# Fitting a minibinder to a BadM/Rrf2 family regulator

A phenylalanine juts from a helix of the target, with a proline nearby and an arginine one turn along. This patch belongs to a BadM/Rrf2 family transcriptional regulator from Chlorobiaceae, and a 71-residue minibinder lies against it with two helices.

Target sequence: MKVLTKNTDYAIRALLSLGSANGGYLSARSIAGEQDIPYQFLRRLLQEMIRHGLVVSKEGAGGGFMLARNPHDIRVRELIEIFQGRVQVSECLFRKQICANRARCVLRHEIMRIEQVVEREFDNITIGKLLGDLEAANARSAHGCISSASTAGNGKDMKHETTGKTRQ

Starting binder: GSDDSEDEYYEALAKFNAQMDEALDDYEEAIKKTGGKDDKELKKAYERFEKQFDKATEKFDEFLEEYEARN

Here is the predicted structure of the unmutated complex.
């Protein structure tokens, strides 16, 4: 069973990078490197996110990509609809002809009920929630005092505030 | 009607996603086999991914153009 496609998974990863930038712009190459996403694939994801009002872009020096919406308002369910459509447990159960047999019709109703439960759970997960979970996990690793061979520089970001907190 | 049109869109999206998942799986497996250290093989793996990406994207974009013209 595949609940999330790679399109959806990588879109979420890109949004987590953008959300962690705290209102700053990130280049596509920076996001691709941080999240291990092939560059061309990420460029397409960003274009779709701009089309759907999730991301804005800015040209020129200091430009890049930034979240267009409050991450607590970006539901994973919305990303699933954009990047994969619906959660499906079985490919053949959305065909109307499957209900020609009573036994198959009964099973299909239960499978559809399970799919609806899964989709509803994704309504409760937002990018903002995932960002908070990520920050908590990172704080726990730093508190554990085991700094490892993590590639240089990343975990030492000066968490300076970007000026111009947008309230929209 | 419009239900058939929406089903058509999501069928095309599912095909695109399946092609992309396969291309990404192949790419990740190729990188894993090299251990990330054979530049020639890494370049070949990325070039193969780019070709698969371009084919899948072209098919889906052609579908979208026709789909939007009808709807």
């Amino acid at each position: 069973m595949k609940v999330l496609t790679k399109n959806t998974d990588y879109a979420i990863r890109a949004l987590l990078s953008l959300g962690s930038a705290n209102g700053g712009y990130l280049s596509a190459r920076s996001i691709a490197g941080e999240q291990d996403i092939p560059y061309q694939f990420l460029r397409r994801l960003l274009q779709e996110m701009i089309r759907h009002g999730l991301v804005v872009s800015k040209e020129g020096a200091g430009g890049g990509f930034m979240l267009a919406r409050n991450p607590h308002d970006i539901r994973v369910r919305e990303l699933i609809e954009i990047f994969q459509g619906r959660v499906q447990v079985s490919e053949c159960l959305f065909r109307k002809q499957i209900c020609a047999n009573r036994a198959r019709c009964v099973l299909r109703h239960e499978i559809m009920r399970i799919e609806q439960v899964v989709e509803r759970e994704f309504d409760n997960i937002t990018i903002g929630k995932l960002l908070g979970d990520l920050e908590a996990a990172n704080a726990r690793s730093a508190h554990g005092c085991i700094s490892s061979a993590s590639t240089a520089g990343n975990g030492k970001d000066m968490k300076h505030e970007t000026t111009g907190k947008t309230r929209q | 009607g419009s239900d058939d049109s929406e089903d058509e869109y999501y069928e095309a999206l599912a095909k695109f996603n399946a092609q992309m998942d396969e291309a990404l799986d192949d790419y990740e497996e190729a990188i894993k086999k090299t251990g990330g250290k054979d530049d020639k093989e890494l370049k070949k793996a990325y070039e193969r991914f780019e070709k698969q990406f371009d084919k899948a994207t072209e098919k889906f974009d052609e579908f979208l153009e026709e789909y939007e013209a009808r709807n």

Every structure and binding outcome here comes from computation, and none is measured. Each trial mutates the parent sequence, meaning the best design so far, and is compared with it.

## 1. Positions 25 and 68

The binder's D25, on helix 1, forms a salt bridge with target K6, while E68, on helix 2, has no steady contact. What follows from D to Y at position 25 with E to R at position 68?

The variant is predicted to bind worse and has no reliable pose. Losing the charge paired with K6 is a plausible cause, though the mutations cannot be separated here.

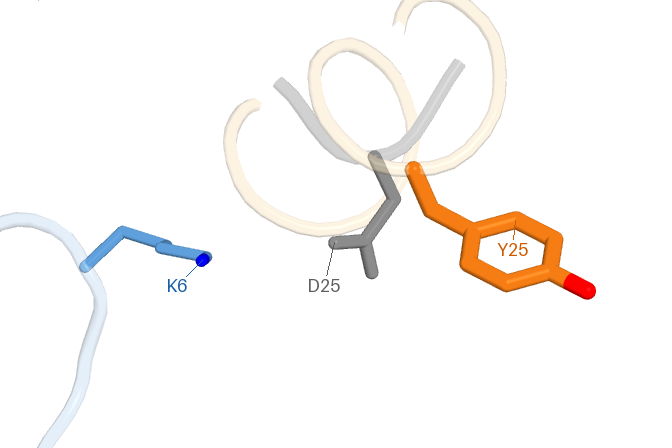
D to Y at position 25 beside target K6, with the old side chain in gray, the new one in orange and the target in blue. In every panel, a dashed line is a polar contact in that particular model; only those that persist from model to model count as bonds in the text.

## 2. Positions 53 and 68

On helix 2, F53 packs against target Q40, F41 and R44. How does the binder fare with F to H at position 53 and E to D at the non-contacting position 68?

It ranks lower, and its placement is uncertain. The smaller, more polar histidine may cover this patch less well, although the second mutation could contribute.

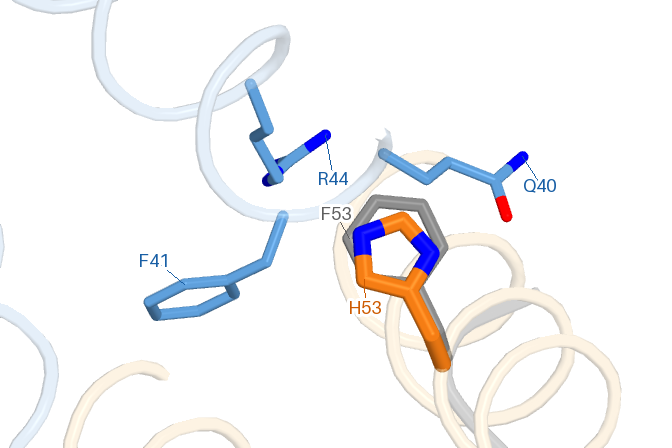
F to H at position 53, with target Q40, F41 and R44.

## 3. Positions 13 and 49

The binder's L13 rests on target Q84, and F49 on target P38 and F41. What do L to I at position 13 and F to Y at position 49 do together?

The modelled interaction gets much weaker, with no dependable pose. Isoleucine branches closer to the backbone, and tyrosine brings a hydroxyl to a nonpolar contact. Either could disturb the fit.

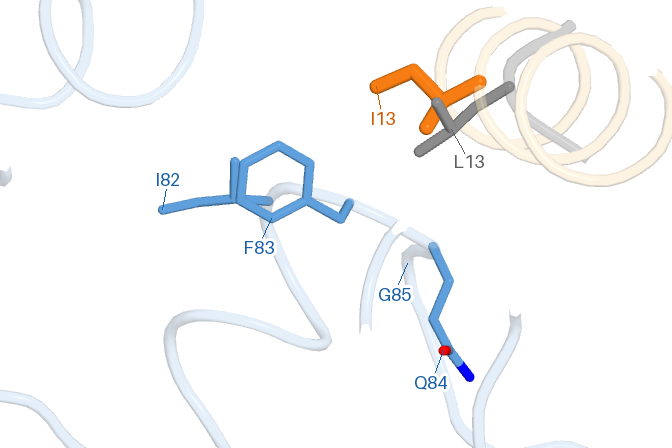
L to I at position 13, laid onto the parent's pose, with target I82, F83, Q84 and G85.

## 4. Positions 28 and 68

On helix 1, E28 makes a salt bridge with target K6 and a hydrogen bond to target Y10. Position 68 makes no steady contact. What happens with E to L at position 28 and E to R at position 68?

This variant ranks far lower and cannot be placed with confidence. Leucine's side chain cannot hydrogen-bond, which may matter here, but its effect is not isolated.

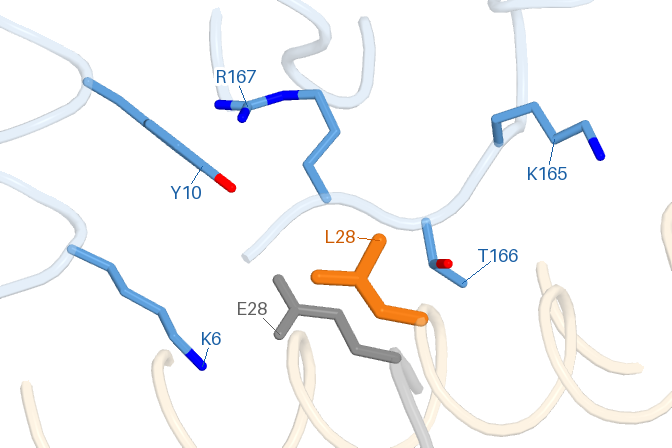
E to L at position 28, with target K6, Y10 and K165 to R167.

## 5. Position 13

L13 lies on helix 1 against target Q84. How does L to K at position 13 fare alone?

Predicted binding is much worse, and no clear pose emerges. Lysine puts a flexible, charged chain in place of a compact nonpolar one. With the isoleucine variant, this hints that leucine's particular shape suits the spot.

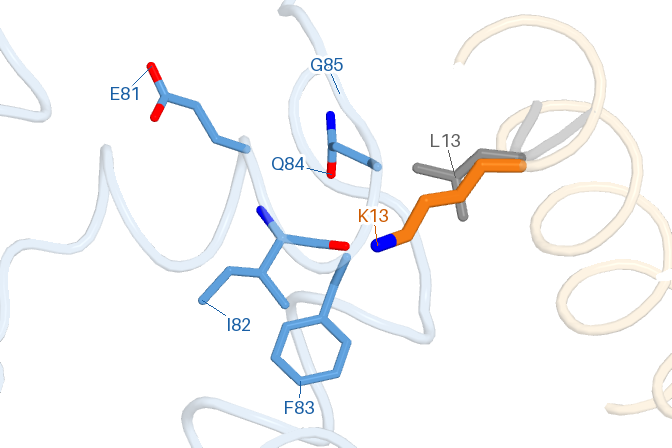
L to K at position 13, laid onto the parent's pose, with target E81 to G85.

## 6. Position 60

The binder's F60, on helix 2, only grazes target R44. What does the larger ring of F to W at position 60 bring?

The modelled interaction weakens, and the pose is uncertain. So slight an original contact does not explain the loss.

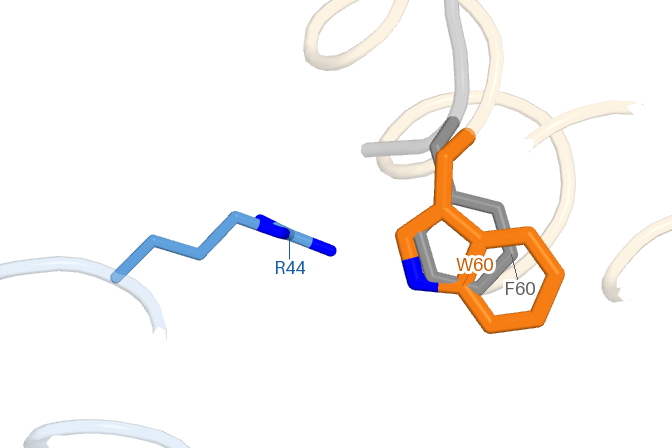
F to W at position 60, near target R44.

## 7. Position 27

Y27, on helix 1, packs against target P38. What is the effect of Y to I at position 27?

The design ranks far lower and lacks a trustworthy pose. Aromatic faces pack well on proline rings, and the shorter, branched isoleucine probably cannot offer the same surface.

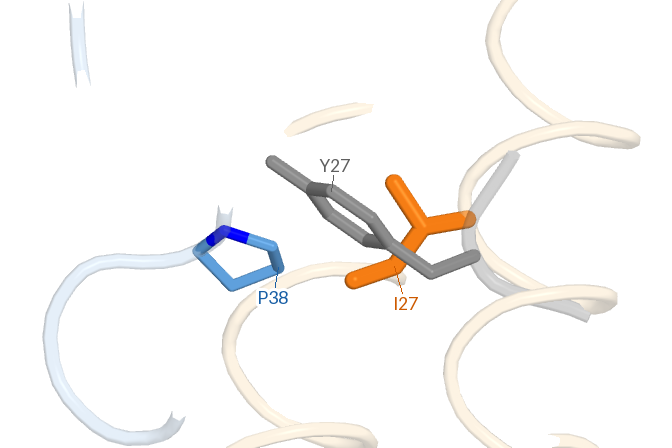
Y to I at position 27, laid onto the parent's pose, with target P38.

## 8. Position 53

The parent's F53 still meets target Q40, F41 and R44. How does F to W at position 53 compare?

It is predicted to bind much worse, with no settled placement. Tryptophan may be too bulky. Since the histidine variant also lost ground, the site seems to prefer phenylalanine's size and nonpolar character.

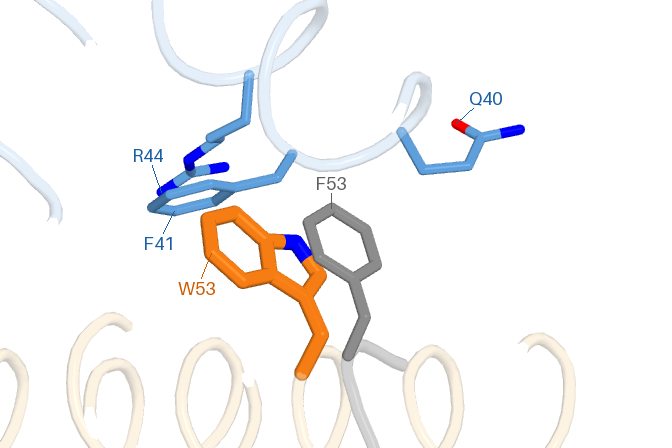
F to W at position 53, with target Q40, F41 and R44.

## 9. Position 61

On helix 2, D61 forms a salt bridge with target R44. What comes of D to W at position 61?

The modelled interaction becomes far weaker, and the binder has no reliable position. Tryptophan can stack on arginine, but here it probably cannot make up for the lost negative charge.

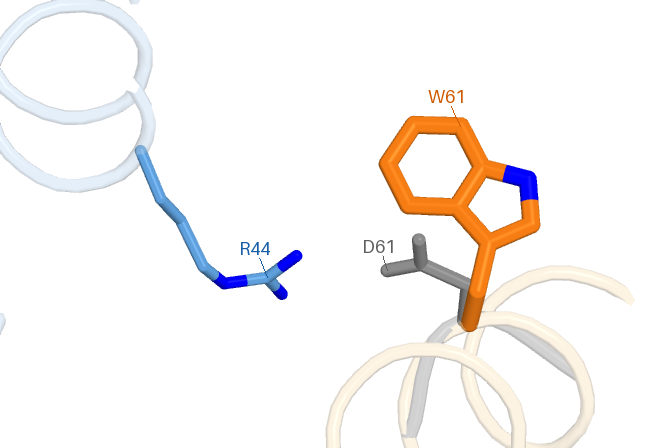
D to W at position 61, laid onto the parent's pose, with target R44.

## 10. Position 46

The binder's Y46, on helix 2, packs against target P38. What happens when Y to F at position 46 removes just its hydroxyl?

The variant ranks far lower, without a convincing pose. The ring remains, so packing alone does not explain this. The hydroxyl may make a polar contact near target Y39 and Q40.

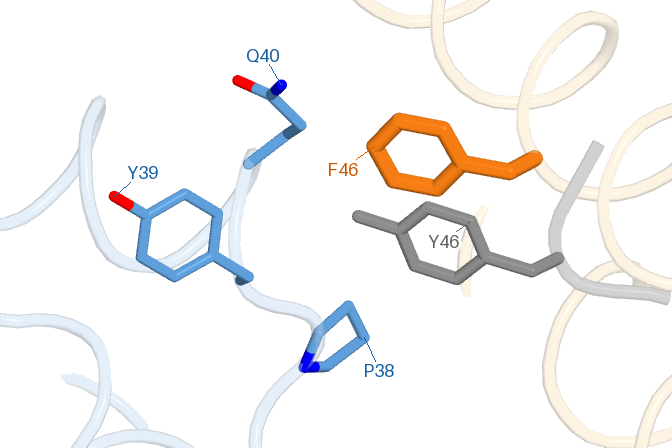
Y to F at position 46, with target P38, Y39 and Q40.

## 11. Position 31

I31, toward the end of helix 1, has no steady contact with the target. What does I to R at position 31 do?

The design is predicted to bind better and becomes the parent sequence. R31 forms a salt bridge with target D36. Its long, positive side chain apparently reaches a loop that isoleucine leaves unused.

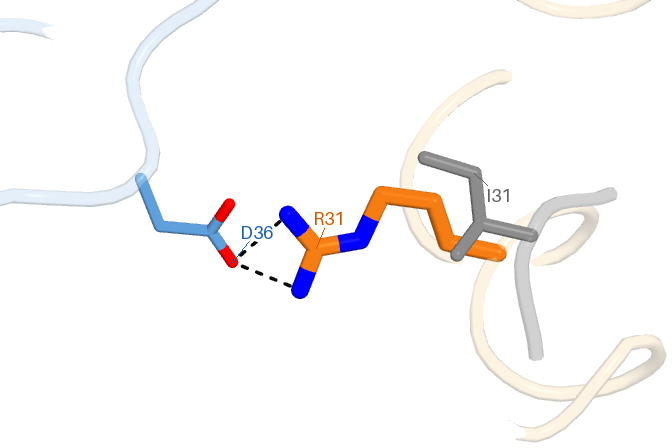
I to R at position 31, with target D36.

## 12. Position 24

L24, on helix 1, sits among target K6, Y10, P38 and F41. How does L to Q at position 24 fare?

It ranks far below the parent, with an uncertain pose. Glutamine is similar in size but polar, and probably fits poorly among these rings and the nonpolar stem of K6.

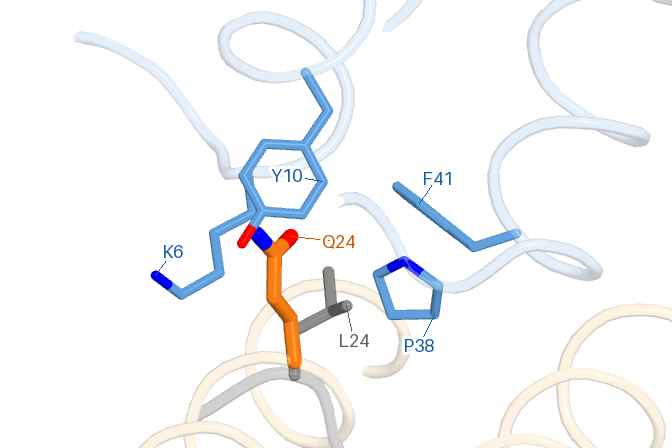
L to Q at position 24, laid onto the parent's pose, with target K6, Y10, P38 and F41.

## 13. Position 57

On helix 2, T57 packs against target R44. What changes with T to S at position 57?

Predicted binding stays about the same, so the parent is kept. S57 hydrogen-bonds to R44, perhaps offsetting the packing lost with threonine's methyl group.

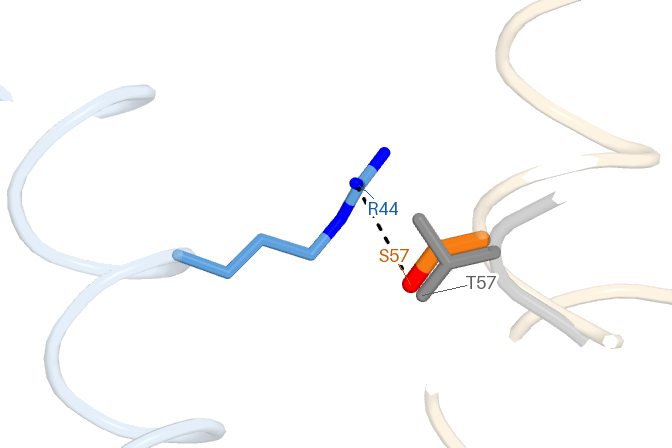
T to S at position 57, with target R44.

## 14. Positions 24 and 46

L24 contacts target K6, Y10, P38 and F41. In this parent, Y46 packs on target P38 and hydrogen-bonds to the backbone of Y39 and Q40. What follows from L to W at position 24 with Y to L at position 46?

The modelled interaction is much weaker, and no dependable pose remains. Tryptophan may overfill leucine's space, while leucine at 46 lacks both ring and hydroxyl. Either or both could be responsible.

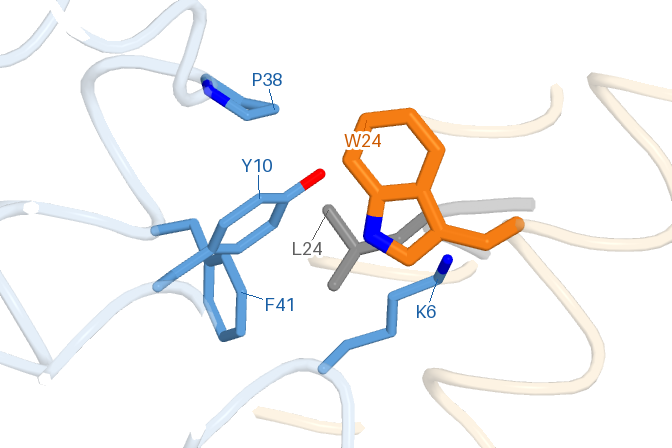
L to W at position 24, with target K6, Y10, P38 and F41.

## 15. Positions 28 and 54

E28 pairs with target K6 and hydrogen-bonds to target Y10, while D54, on helix 2, hydrogen-bonds to target Q40. How does the binder fare with E to Y at position 28 and D to Y at position 54?

It ranks higher, and both mutations enter the parent sequence. Y28 gives up the salt bridge but packs on target Y10 and hydrogen-bonds to the backbone of target D36. Y54 keeps a hydrogen bond to Q40. Tyrosine may suit these spots by adding a ring while still hydrogen-bonding, which leucine at 28 cannot do. Neither mutation can be credited alone.

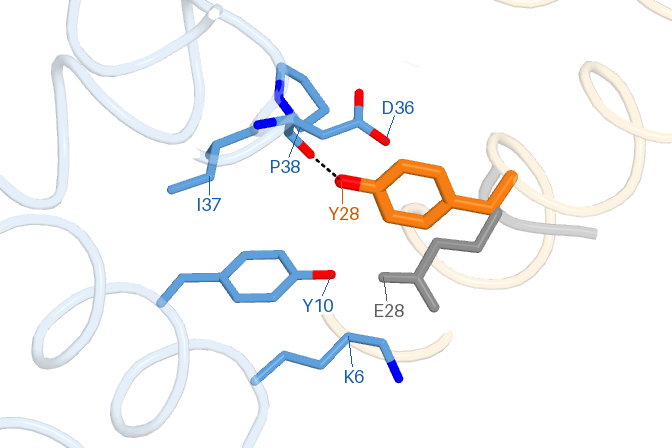
E to Y at position 28, with target K6, Y10, D36, I37 and P38.

## 16. Position 16

The binder's F16, on helix 1, packs against target R44. What happens when F to Y at position 16 adds a hydroxyl?

The modelled interaction gets stronger, and the mutation is carried forward. Y16 still packs on R44 and now hydrogen-bonds to it too. The gain probably comes from adding a polar contact while preserving the ring's fit.

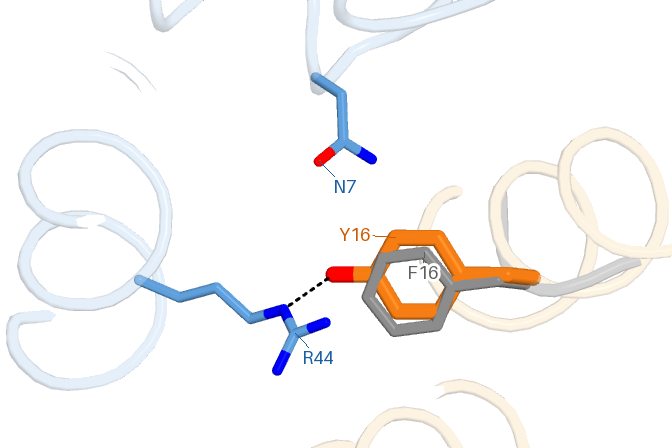
F to Y at position 16, with target N7 and R44.

## 17. Position 34

T34, on helix 1, makes no steady contact with the target. What does T to A at position 34 do?

The variant ranks about level, and the parent stays. A34 makes no steady contact either, which likely explains the indifference.

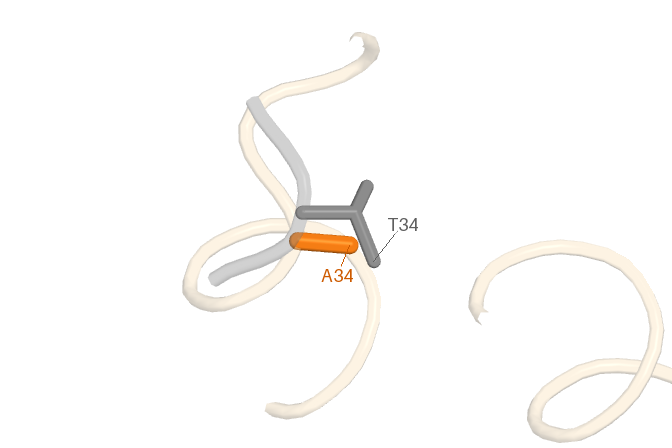
T to A at position 34, with no target residue close enough to be drawn.

## 18. Positions 57 and 68

T57 rests against target R44, and E68 has no steady partner. How do T to S at position 57 and E to R at position 68 fare together?

Predicted binding is essentially unchanged, and neither mutation is kept. S57 packs on R44, while R68 sits near the like-charged target R51 without evident cost. This suggests that the losses in trials 1 and 4 owe more to positions 25 and 28, though the parent differs there.

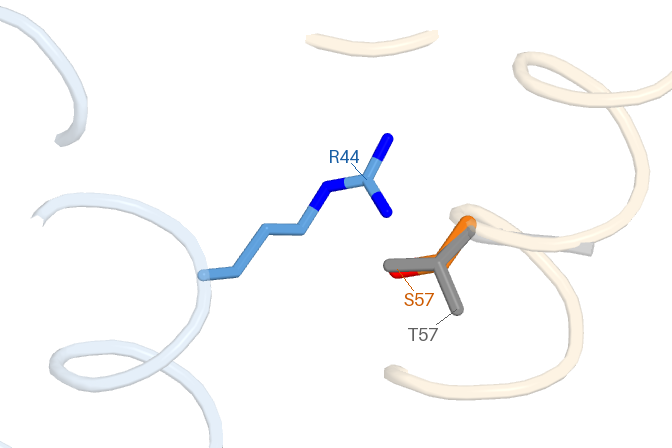
T to S at position 57, with target R44.

## What this target wants from a binder

The best design is the one from trial 16, carrying Y16, Y28, R31 and Y54. It is predicted to bind far better than the start, with a confidently modelled interface.

Final binder: GSDDSEDEYYEALAKYNAQMDEALDDYYEARKKTGGKDDKELKKAYERFEKQFYKATEKFDEFLEEYEARN

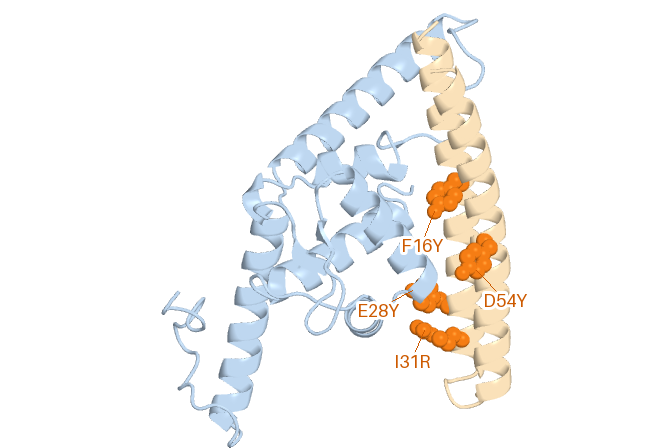
The whole final complex, with the target in pale blue, the binder in pale orange and the side chains that differ from the start as orange spheres.

The predictions favor a closely fitted nonpolar center over target P38 and F41: leucine at binder position 24, tyrosines at 27 and 46, and phenylalanines at 49 and 53, although 49 is tested only in a pair. Leucine is also favored at 13, against target F83 and Q84. M20 packs on target F41, and N17 and D21 make polar contacts, but these three are untested.

Around that center, the predictions favor complementary charges: D25 for target K6, D61 for target R44 and R31 for target D36. They also favor tyrosines that both pack and hydrogen-bond, at 16 against target R44 and, as a pair, at 28 and 54 against target Y10 and Q40.

Position 57 tolerates serine, 34 alanine and 68 apparently arginine. The changes to avoid, by these predictions, are tryptophan at 53, 60 or 61 and perhaps 24, polar or charged replacements for the contacting leucines, and loss of the ring at 27 or the hydroxyl at 46.